The binder covered a largely acidic surface on an Lrp/AsnC family transcriptional regulator from Streptomyces umbrinus. One side was a glutamate-rich loop and helix, and the other a helix end running through a loop into a strand.

Target sequence: MAVEDALKPFSRRVDPAALGYGLVAFMSLTMSQAEPESVHEGLLALPEVVEVHYTTGDADLLAHVVAMDTTDLHRITKAILAIDGVDRTSTAISLAEVIPYRPRSLLHRLANG

Starting antibody Fv: VH: QVQLQESGPGLVKPSETLSLTCTVSGFSGSVLYIHWVRQAPGKGLEWLGVISLEGNTGYNTPFTSRLTISVDTSKNQFSLKLSSVTAADTAVYYCARLISSQPGHWGQGTLVTVSS VL: EIVLTQSPDFQSVTPKEKVTITCRASQSVLFKLHWYQQKPDQSPKLLIKHADELESGIPSRFSGSGSGTDFTLTINSLEAEDAATYYCQQRMNGQYTFGQGTKLEIK

Predicted complex (target, then binder):
Amino acid sequence: MAVEDALKPFSRRVDPAALGYGLVAFMSLTMSQAEPESVHEGLLALPEVVEVHYTTGDADLLAHVVAMDTTDLHRITKAILAIDGVDRTSTAISLAEVIPYRPRSLLHRLANG
Amino acid sequence: QVQLQESGPGLVKPSETLSLTCTVSGFSGSVLYIHWVRQAPGKGLEWLGVISLEGNTGYNTPFTSRLTISVDTSKNQFSLKLSSVTAADTAVYYCARLISSQPGHWGQGTLVTVSS
Amino acid sequence: EIVLTQSPDFQSVTPKEKVTITCRASQSVLFKLHWYQQKPDQSPKLLIKHADELESGIPSRFSGSGSGTDFTLTINSLEAEDAATYYCQQRMNGQYTFGQGTKLEIK
Repeated sequence: MAVEDALKPFSRRVDPAALGYGLVAFMSLTMSQAEPESVHEGLLALPEVVEVHYTTGDADLLAHVVAMDTTDLHRITKAILAIDGVDRTSTAISLAEVIPYRPRSLLHRLANG
Repeated sequence: QVQLQESGPGLVKPSETLSLTCTVSGFSGSVLYIHWVRQAPGKGLEWLGVISLEGNTGYNTPFTSRLTISVDTSKNQFSLKLSSVTAADTAVYYCARLISSQPGHWGQGTLVTVSS
Repeated sequence: EIVLTQSPDFQSVTPKEKVTITCRASQSVLFKLHWYQQKPDQSPKLLIKHADELESGIPSRFSGSGSGTDFTLTINSLEAEDAATYYCQQRMNGQYTFGQGTKLEIK
């Protein structure tokens, strides 16, 4: 059995830009420690929030957010700030994707290594 | 529909511990925050603290040394204990669901008098 | 930490008049300011959330405005049943604070 047969095609991620979400932003969130469930539920309810991580440092969460434009990003930012337990946001808009998501390089290392 | 009911003694002696229970009925879901708020006679509202179903708490800073809020999820009961009470702790005590994106719901309140 | 100061503390008002109540925060609360009504011998009731969003079931004569540190509750054409105490409230940094209240009485 070849190694390629054990590697099922991973679902290609839908590119949000193809759906009209051409703006990418990374948001650092500060949250109340008394209300973590409300924060998680509220973020999950926003489809423009494509992933969220707990982080170390001054902020509590880092969210990957997509938007159609800056007006849409402003709307999404207000929606995130309205979540009970979200206190502050700090947003960095992505100017360019320099290195895309690429686990294939890691797979090649493990397969050759 | 969600209902909140405060219960406990109406009279507490100075230096003792004030102990109240909030019973929540009609709730179905995974996220619930219960707040305790008090109101001294003729005065404004004073937030005491909050607790989640998972036992995560937040307290109003001046009360951190005297106040304990707890939950018994098997009984849908939320408890408040305020130690070393004085006449200044005489108030109507409310339990409430203050989540602003959800329907706000307050109990009817219970008067606790601190007196010899 | 964040202090909410309401103005006025008390106002005697006539039915059908427009009433304005202000709330000033000691630090920015963004748009995260809420208004409650408490009628005599009743529990508080949420009127306005997020500065200007009218809660379901609240009459349209109530409105809110403001952001940052300065907020206003307006009652357009006061009714007798609006005699109550009004509180602003915020929840930044896990601390819930109320303003000192504004009591409205009917002349």

Residues are numbered sequentially along each chain. At the outset, heavy-chain Val31, Tyr33, Glu54 and Asn56 surrounded target Glu37. Light-chain Phe31 and Lys32 met the helix end around target Leu81, while heavy-chain Ser100 and light-chain Arg91 held target Asp84.

All structures and outcomes here were predicted by a model, and real binding may differ. Each variant was compared with its parent, the best design up to that point.

## Variant 1

Heavy-chain E54K with light-chain L30I + N93D was favored by the calculation and became the parent. Lys54 kept the heavy chain's contact with target Glu37 while removing a nearby like charge. Light-chain Asp93 retained a backbone hydrogen bond to target Asp87 and, despite sitting close to that acid, gained a salt bridge to target Arg88. Light-chain Ile30 touched target Leu81 as leucine had. Better charge matching probably helped, although no replacement was tested alone.

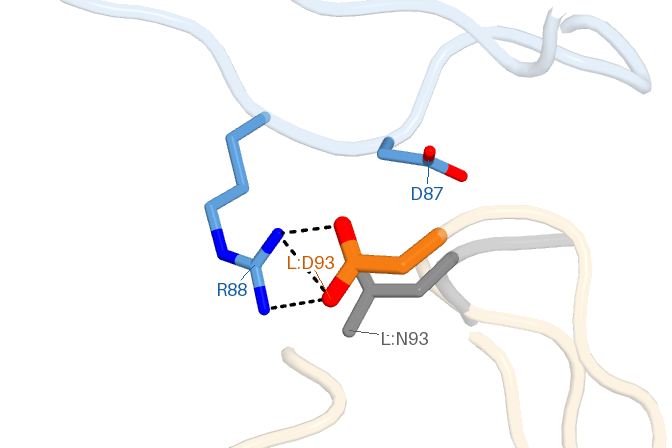
Light-chain N93D beside target Asp87 and Arg88, with the old side chain gray, the new one orange and target residues blue. In every panel, a dashed line is a polar contact in that particular model; the text counts only contacts that most of the models share.

## Variant 2

With light-chain I30L + M92R, the modelled interaction became much weaker, and no reliable complex emerged. Leucine at light-chain position 30 had been tolerated in the starting design, so suspicion fell on the arginine. It replaced a methionine lying against target Asp87 and Arg88, and may have been repelled by the latter.

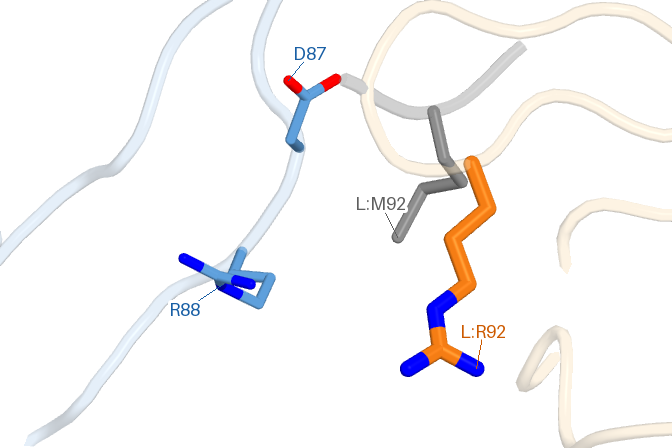
Light-chain M92R with target Asp87 and Arg88.

## Variant 3

Heavy-chain S52F + S101R was predicted to weaken binding. Phe52 traded a hydrogen bond to target Glu37 for packing against target Ala34 and Glu35, and Arg101 traded a backbone hydrogen bond to target Asp84 for contact with target Ile83. Heavy-chain Tyr33 also lost its bonds to Glu37. New contacts elsewhere apparently could not repay these polar losses.

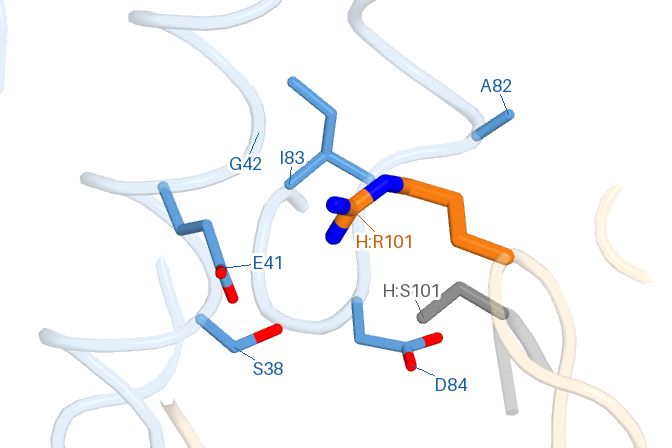
Heavy-chain S101R among target residues including Glu41, Ile83 and Asp84.

## Variant 4

The calculation strongly disfavored light-chain K32M + D93K and could not place the binder with confidence. Methionine lacked the amino group with which Lys32 had donated hydrogen bonds to the backbone of target Leu81 and Val86. Lys93 reversed the charge that had paired with target Arg88. Either change could have been responsible.

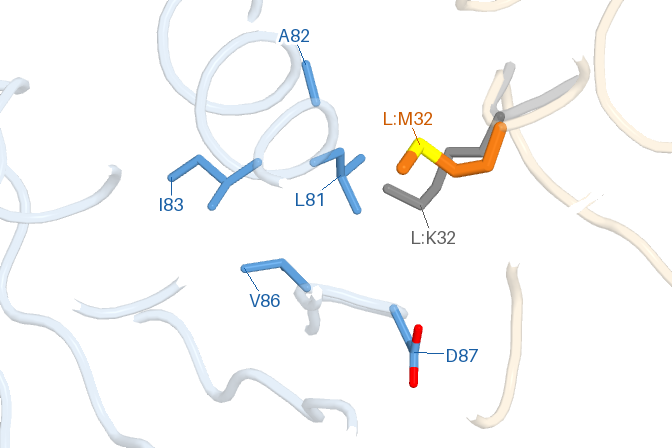
Light-chain K32M laid onto the parent's pose, near target Leu81 and Val86.

## Variant 5

Heavy-chain G58I with light-chain F31W greatly weakened the modelled interaction, leaving the binder's position uncertain. Phe31 had rested against target Lys78, Leu81 and Ala82, where tryptophan may have been too large. Gly58 had only grazed target Ala34, but a branched side chain there could have strained the heavy-chain loop.

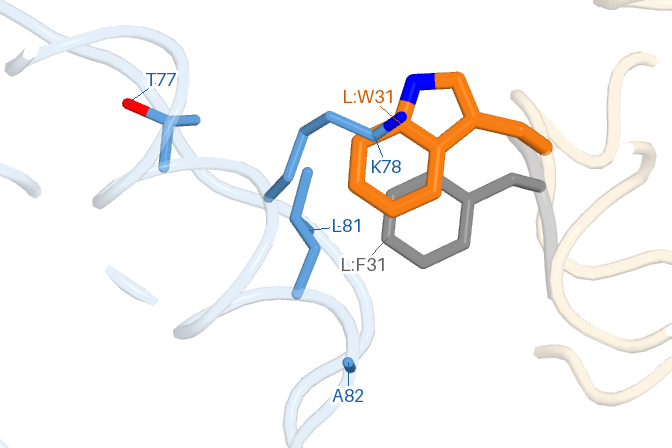
Light-chain F31W with target Thr77, Lys78, Leu81 and Ala82.

## Variant 6

Light-chain F31M + K32T + M92V was predicted to weaken binding sharply, and gave no dependable docking. The replacements removed the ring against the target helix, the lysine that reached its backbone, and the methionine against target Asp87 and Arg88. The smaller side chains probably could not maintain those contacts, but their separate costs remained unknown.

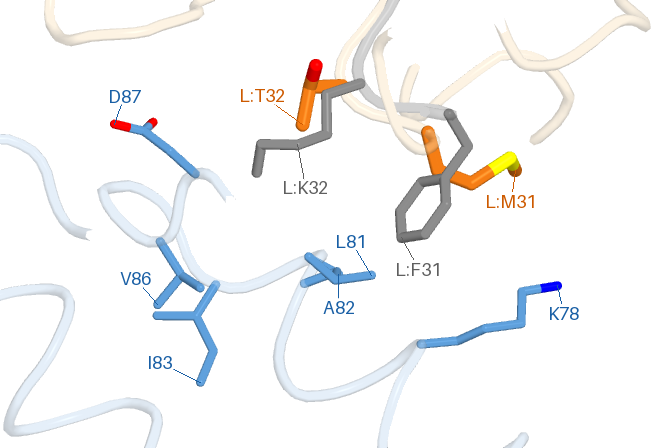
Light-chain F31M + K32T laid onto the parent's pose, near target Lys78, Leu81, Ala82 and Val86.

## Variant 7

Heavy-chain T57L + I99S made the modelled interaction stronger, and both replacements were carried forward. Position 57 still only brushed target Ala34, while Ser99 made less contact with target Asp84 than isoleucine had. Light-chain Lys32 gained a hydrogen bond to the backbone of target Ile83, and light-chain Ile30 lost contact with target Leu81. A small polar residue may have suited the aspartate's surroundings, but the contacts did not clearly explain the gain.

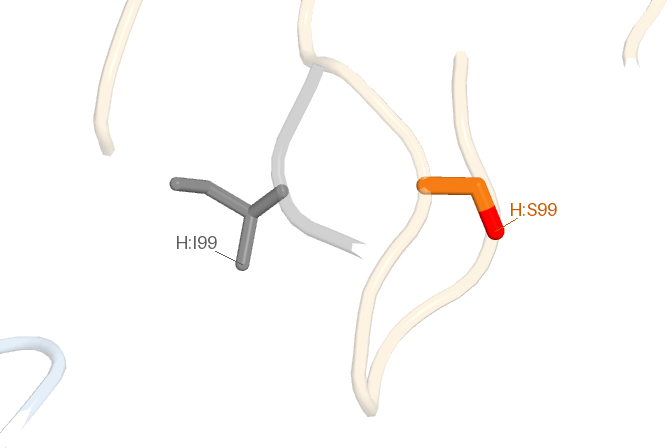
Heavy-chain I99S, with the old binder laid onto the new pose and no target residue close enough to draw.

## Variant 8

Heavy-chain S52H + K54R with light-chain K32M was heavily disfavored by the calculation, which found no convincing bound arrangement. Both heavy-chain replacements put larger side chains at positions touching target Glu37. Methionine again removed the light chain's amino group, now bonded to the backbone of target Leu81, Ile83 and Val86. The parallel with variant 4 implicated K32M without isolating it.

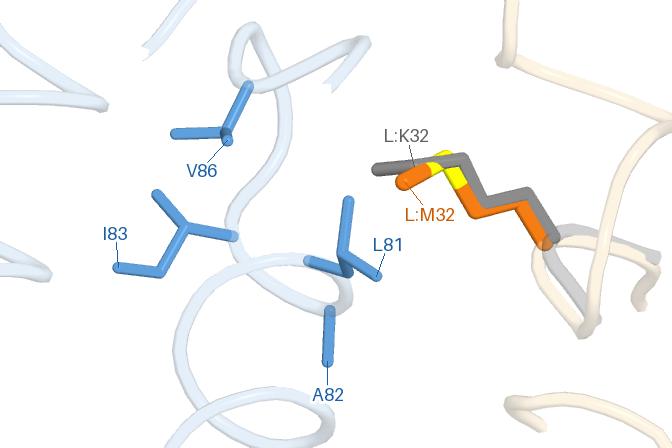
Light-chain K32M laid onto the parent's pose, near target Leu81, Ile83 and Val86.

## Variant 9

The modelled interaction grew weaker with heavy-chain Y33I and light-chain F31L + M92I. Tyr33 had packed along target Glu35, Glu37 and Ser38 and hydrogen-bonded to the last two; isoleucine, with neither ring nor hydroxyl, kept only the Glu35 contact. Light-chain Leu31 scarcely reached target Lys78, although Ile92 sat closer against target Asp87 and Arg88. Heavy-chain Ser52 also lost its bond to target Glu37, and light-chain Arg91 its salt bridge to target Asp84. Losing two aromatic rings was the likely cost.

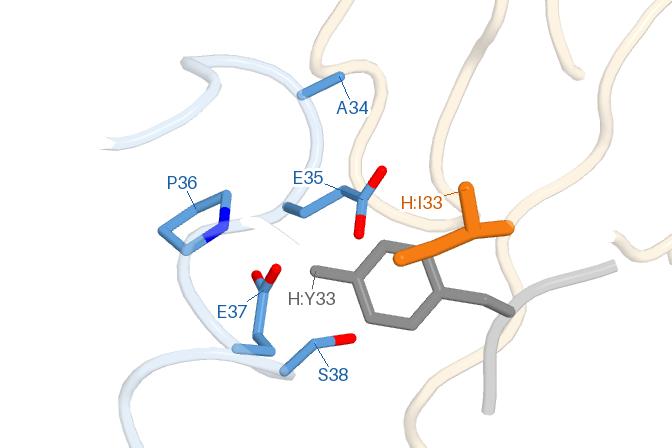
Heavy-chain Y33I beside the target stretch from Ala34 to Ser38.

## Variant 10

For heavy-chain N56H with light-chain F31W + G94T, predicted binding was far weaker, with no trustworthy placement. Asn56 had touched target Pro36 and hydrogen-bonded to target Glu37, a geometry histidine might not reproduce. Threonine added bulk where Gly94 had skimmed the target, and tryptophan repeated a suspect replacement from variant 5.

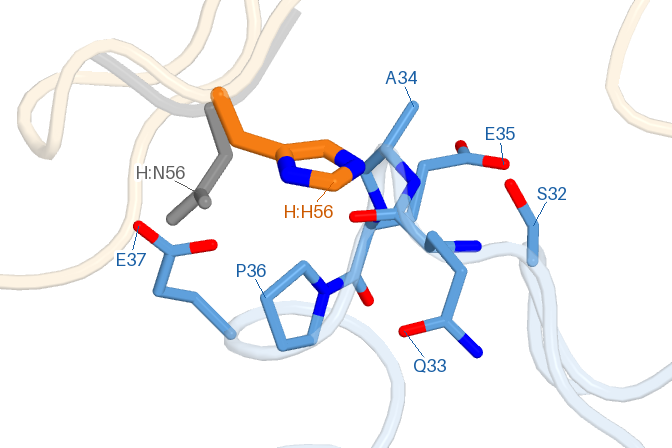
Heavy-chain N56H laid onto the parent's pose, near target Pro36 and Glu37.

## Variant 11

Heavy-chain L53I + Q102Y was predicted to strengthen binding, and this variant became the parent. Neither original residue had made a steady target contact, nor did Ile53. Tyr102, however, both packed against target Glu41 and hydrogen-bonded to it, as a ring tipped with a hydroxyl can. This added contact was the most plausible explanation, although an indirect contribution from Ile53 could not be excluded.

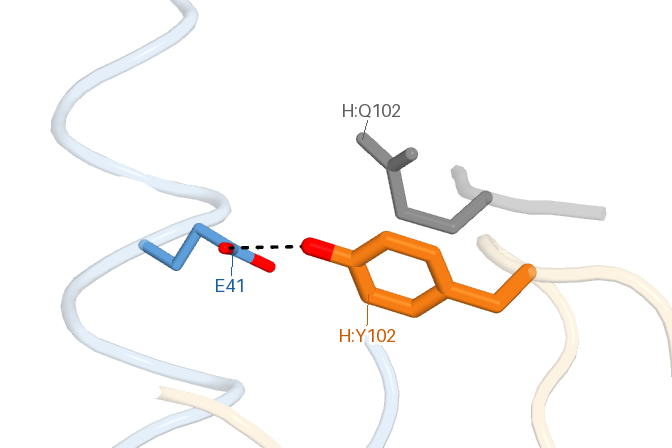
Heavy-chain Q102Y with target Glu41.

## Variant 12

Heavy-chain L98V + S99R was strongly disfavored by the calculation. In the parent, Ser99 had come to hydrogen-bond to target Asp84; arginine formed a salt bridge there and a hydrogen bond to target Ser38. However, Val98 lost a marginal Asp84 contact, heavy-chain Tyr102 lost its packing against target Glu41, and light-chain Tyr96 lost its packing against target Glu35. An attractive charge pair seemingly did not offset a poorer fit around it.

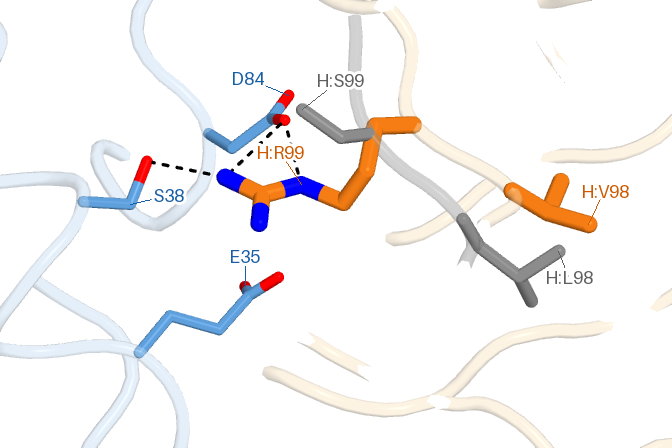
Heavy-chain L98V + S99R with target Glu35, Ser38 and Asp84.

## Variant 13

Heavy-chain S101G with light-chain K32I + M92E left the modelled interaction much weaker and the complex poorly defined. Isoleucine could not supply the lysine's hydrogen bonds to the target backbone, and Glu92 would have brought another negative charge toward target Asp87. Ser101 had only lightly touched target Asp84, though glycine might have loosened its loop.

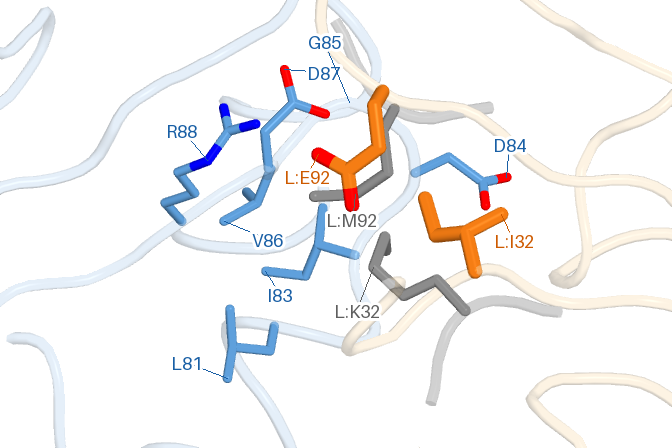
Light-chain K32I + M92E laid onto the parent's pose, near target Leu81, Ile83, Val86, Asp87 and Arg88.

## Variant 14

Heavy-chain S99K with light-chain D93S left predicted binding about unchanged, so the parent was retained. Lys99 exchanged a hydrogen bond to target Asp84 for packing against target Ser38. Ser93 kept the backbone bond to target Asp87, shedding both the repulsion from that residue and the salt bridge to target Arg88. Light-chain Met92 also lost contact with Arg88. Gains and losses may have cancelled.

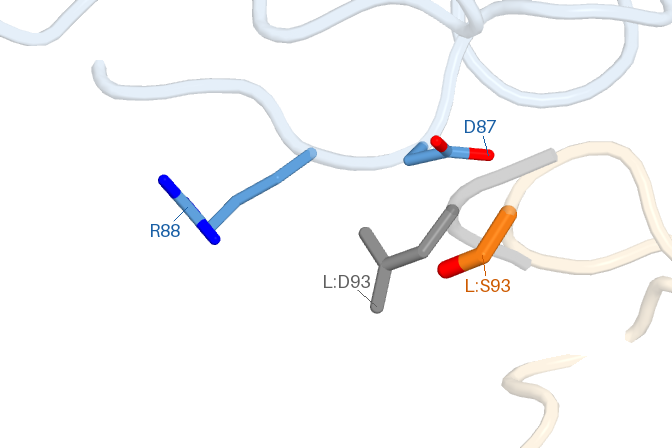
Light-chain D93S with target Asp87 and Arg88.

## Variant 15

Heavy-chain Y102S with light-chain F31P was predicted to weaken binding greatly, and no credible binding mode remained. Serine was probably too short to reach target Glu41 as tyrosine had. Proline removed the aromatic surface against target Lys78, Leu81 and Ala82, and may also have distorted the loop carrying light-chain Lys32.

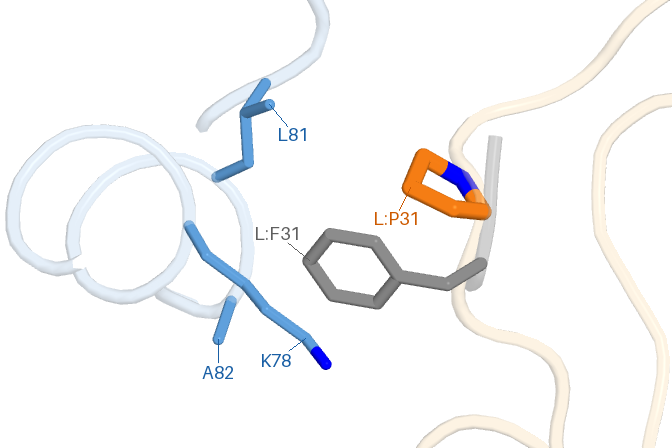
Light-chain F31P laid onto the parent's pose, near target Lys78, Leu81 and Ala82.

## Variant 16

The calculation disfavored heavy-chain S101I with light-chain H50T. Thr50 still touched target Ala82 but lacked the histidine's hydrogen bond to its backbone. Ile101 only glanced off target Gly42, and heavy-chain Tyr102 no longer packed against target Glu41. These losses apparently outweighed a new salt bridge between light-chain Asp52 and target Lys78.

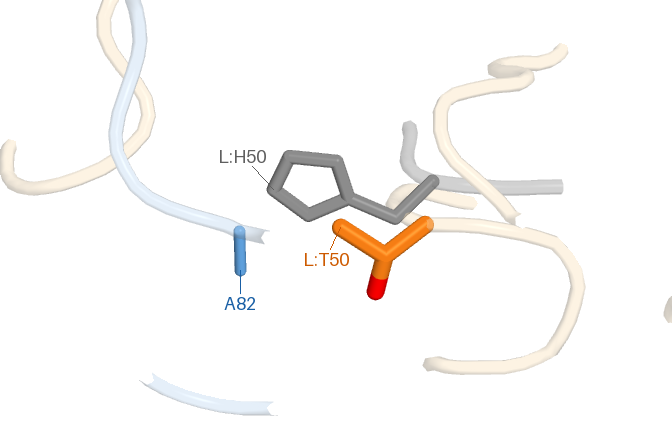
Light-chain H50T with target Ala82.

## The resulting design

Variant 11 was the best overall, carrying heavy-chain L53I + E54K + T57L + I99S + Q102Y and light-chain L30I + N93D. Its modelled interaction was far stronger than the starting design's, and its interface was predicted with moderate confidence.

Final sequence: VH: QVQLQESGPGLVKPSETLSLTCTVSGFSGSVLYIHWVRQAPGKGLEWLGVISIKGNLGYNTPFTSRLTISVDTSKNQFSLKLSSVTAADTAVYYCARLSSSYPGHWGQGTLVTVSS VL: EIVLTQSPDFQSVTPKEKVTITCRASQSVIFKLHWYQQKPDQSPKLLIKHADELESGIPSRFSGSGSGTDFTLTINSLEAEDAATYYCQQRMDGQYTFGQGTKLEIK

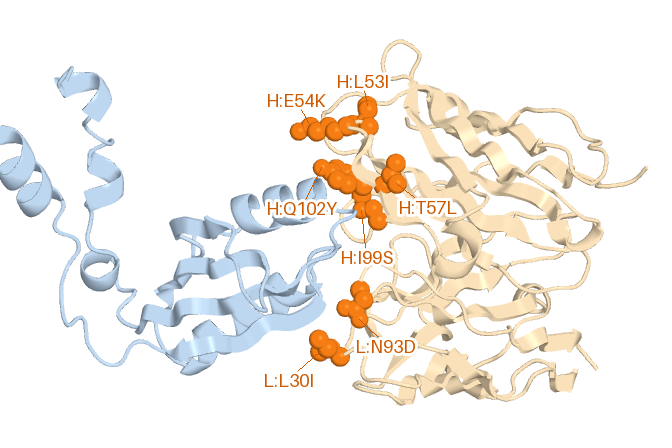
The final complex, with the target pale blue, the binder pale orange and side chains that differ from the start as orange spheres.

Along the target's glutamate-rich stretch, the predictions favored hydrogen-bond donors that also packed well: light-chain Tyr96 at target Glu35, heavy-chain Tyr33 at Glu37 and heavy-chain Tyr102 at Glu41. Small polar heavy-chain Ser52 and Asn56 completed the site around Glu37, with lysine in place of an acid at position 54. Target Asp84 was best served by heavy-chain Ser99 and Ser100 together with light-chain Arg91.

At the target's helix end and strand, the predictions favored a light chain with phenylalanine at 31 for packing, Lys32 and His50 to bond to the target backbone, and an uncharged Met92. Light-chain Asp93 paired with target Arg88, although that salt bridge appeared dispensable.

Every variant that replaced light-chain Phe31 or Lys32 was disfavored, as were those with a charge at light-chain 92 or a bulky residue at heavy-chain 52. Because replacements always came in combination, these preferences remained inferences. Overall, the predictions favored keeping the aromatic contacts and backbone hydrogen bonds, and avoiding new salt bridges that came at their expense.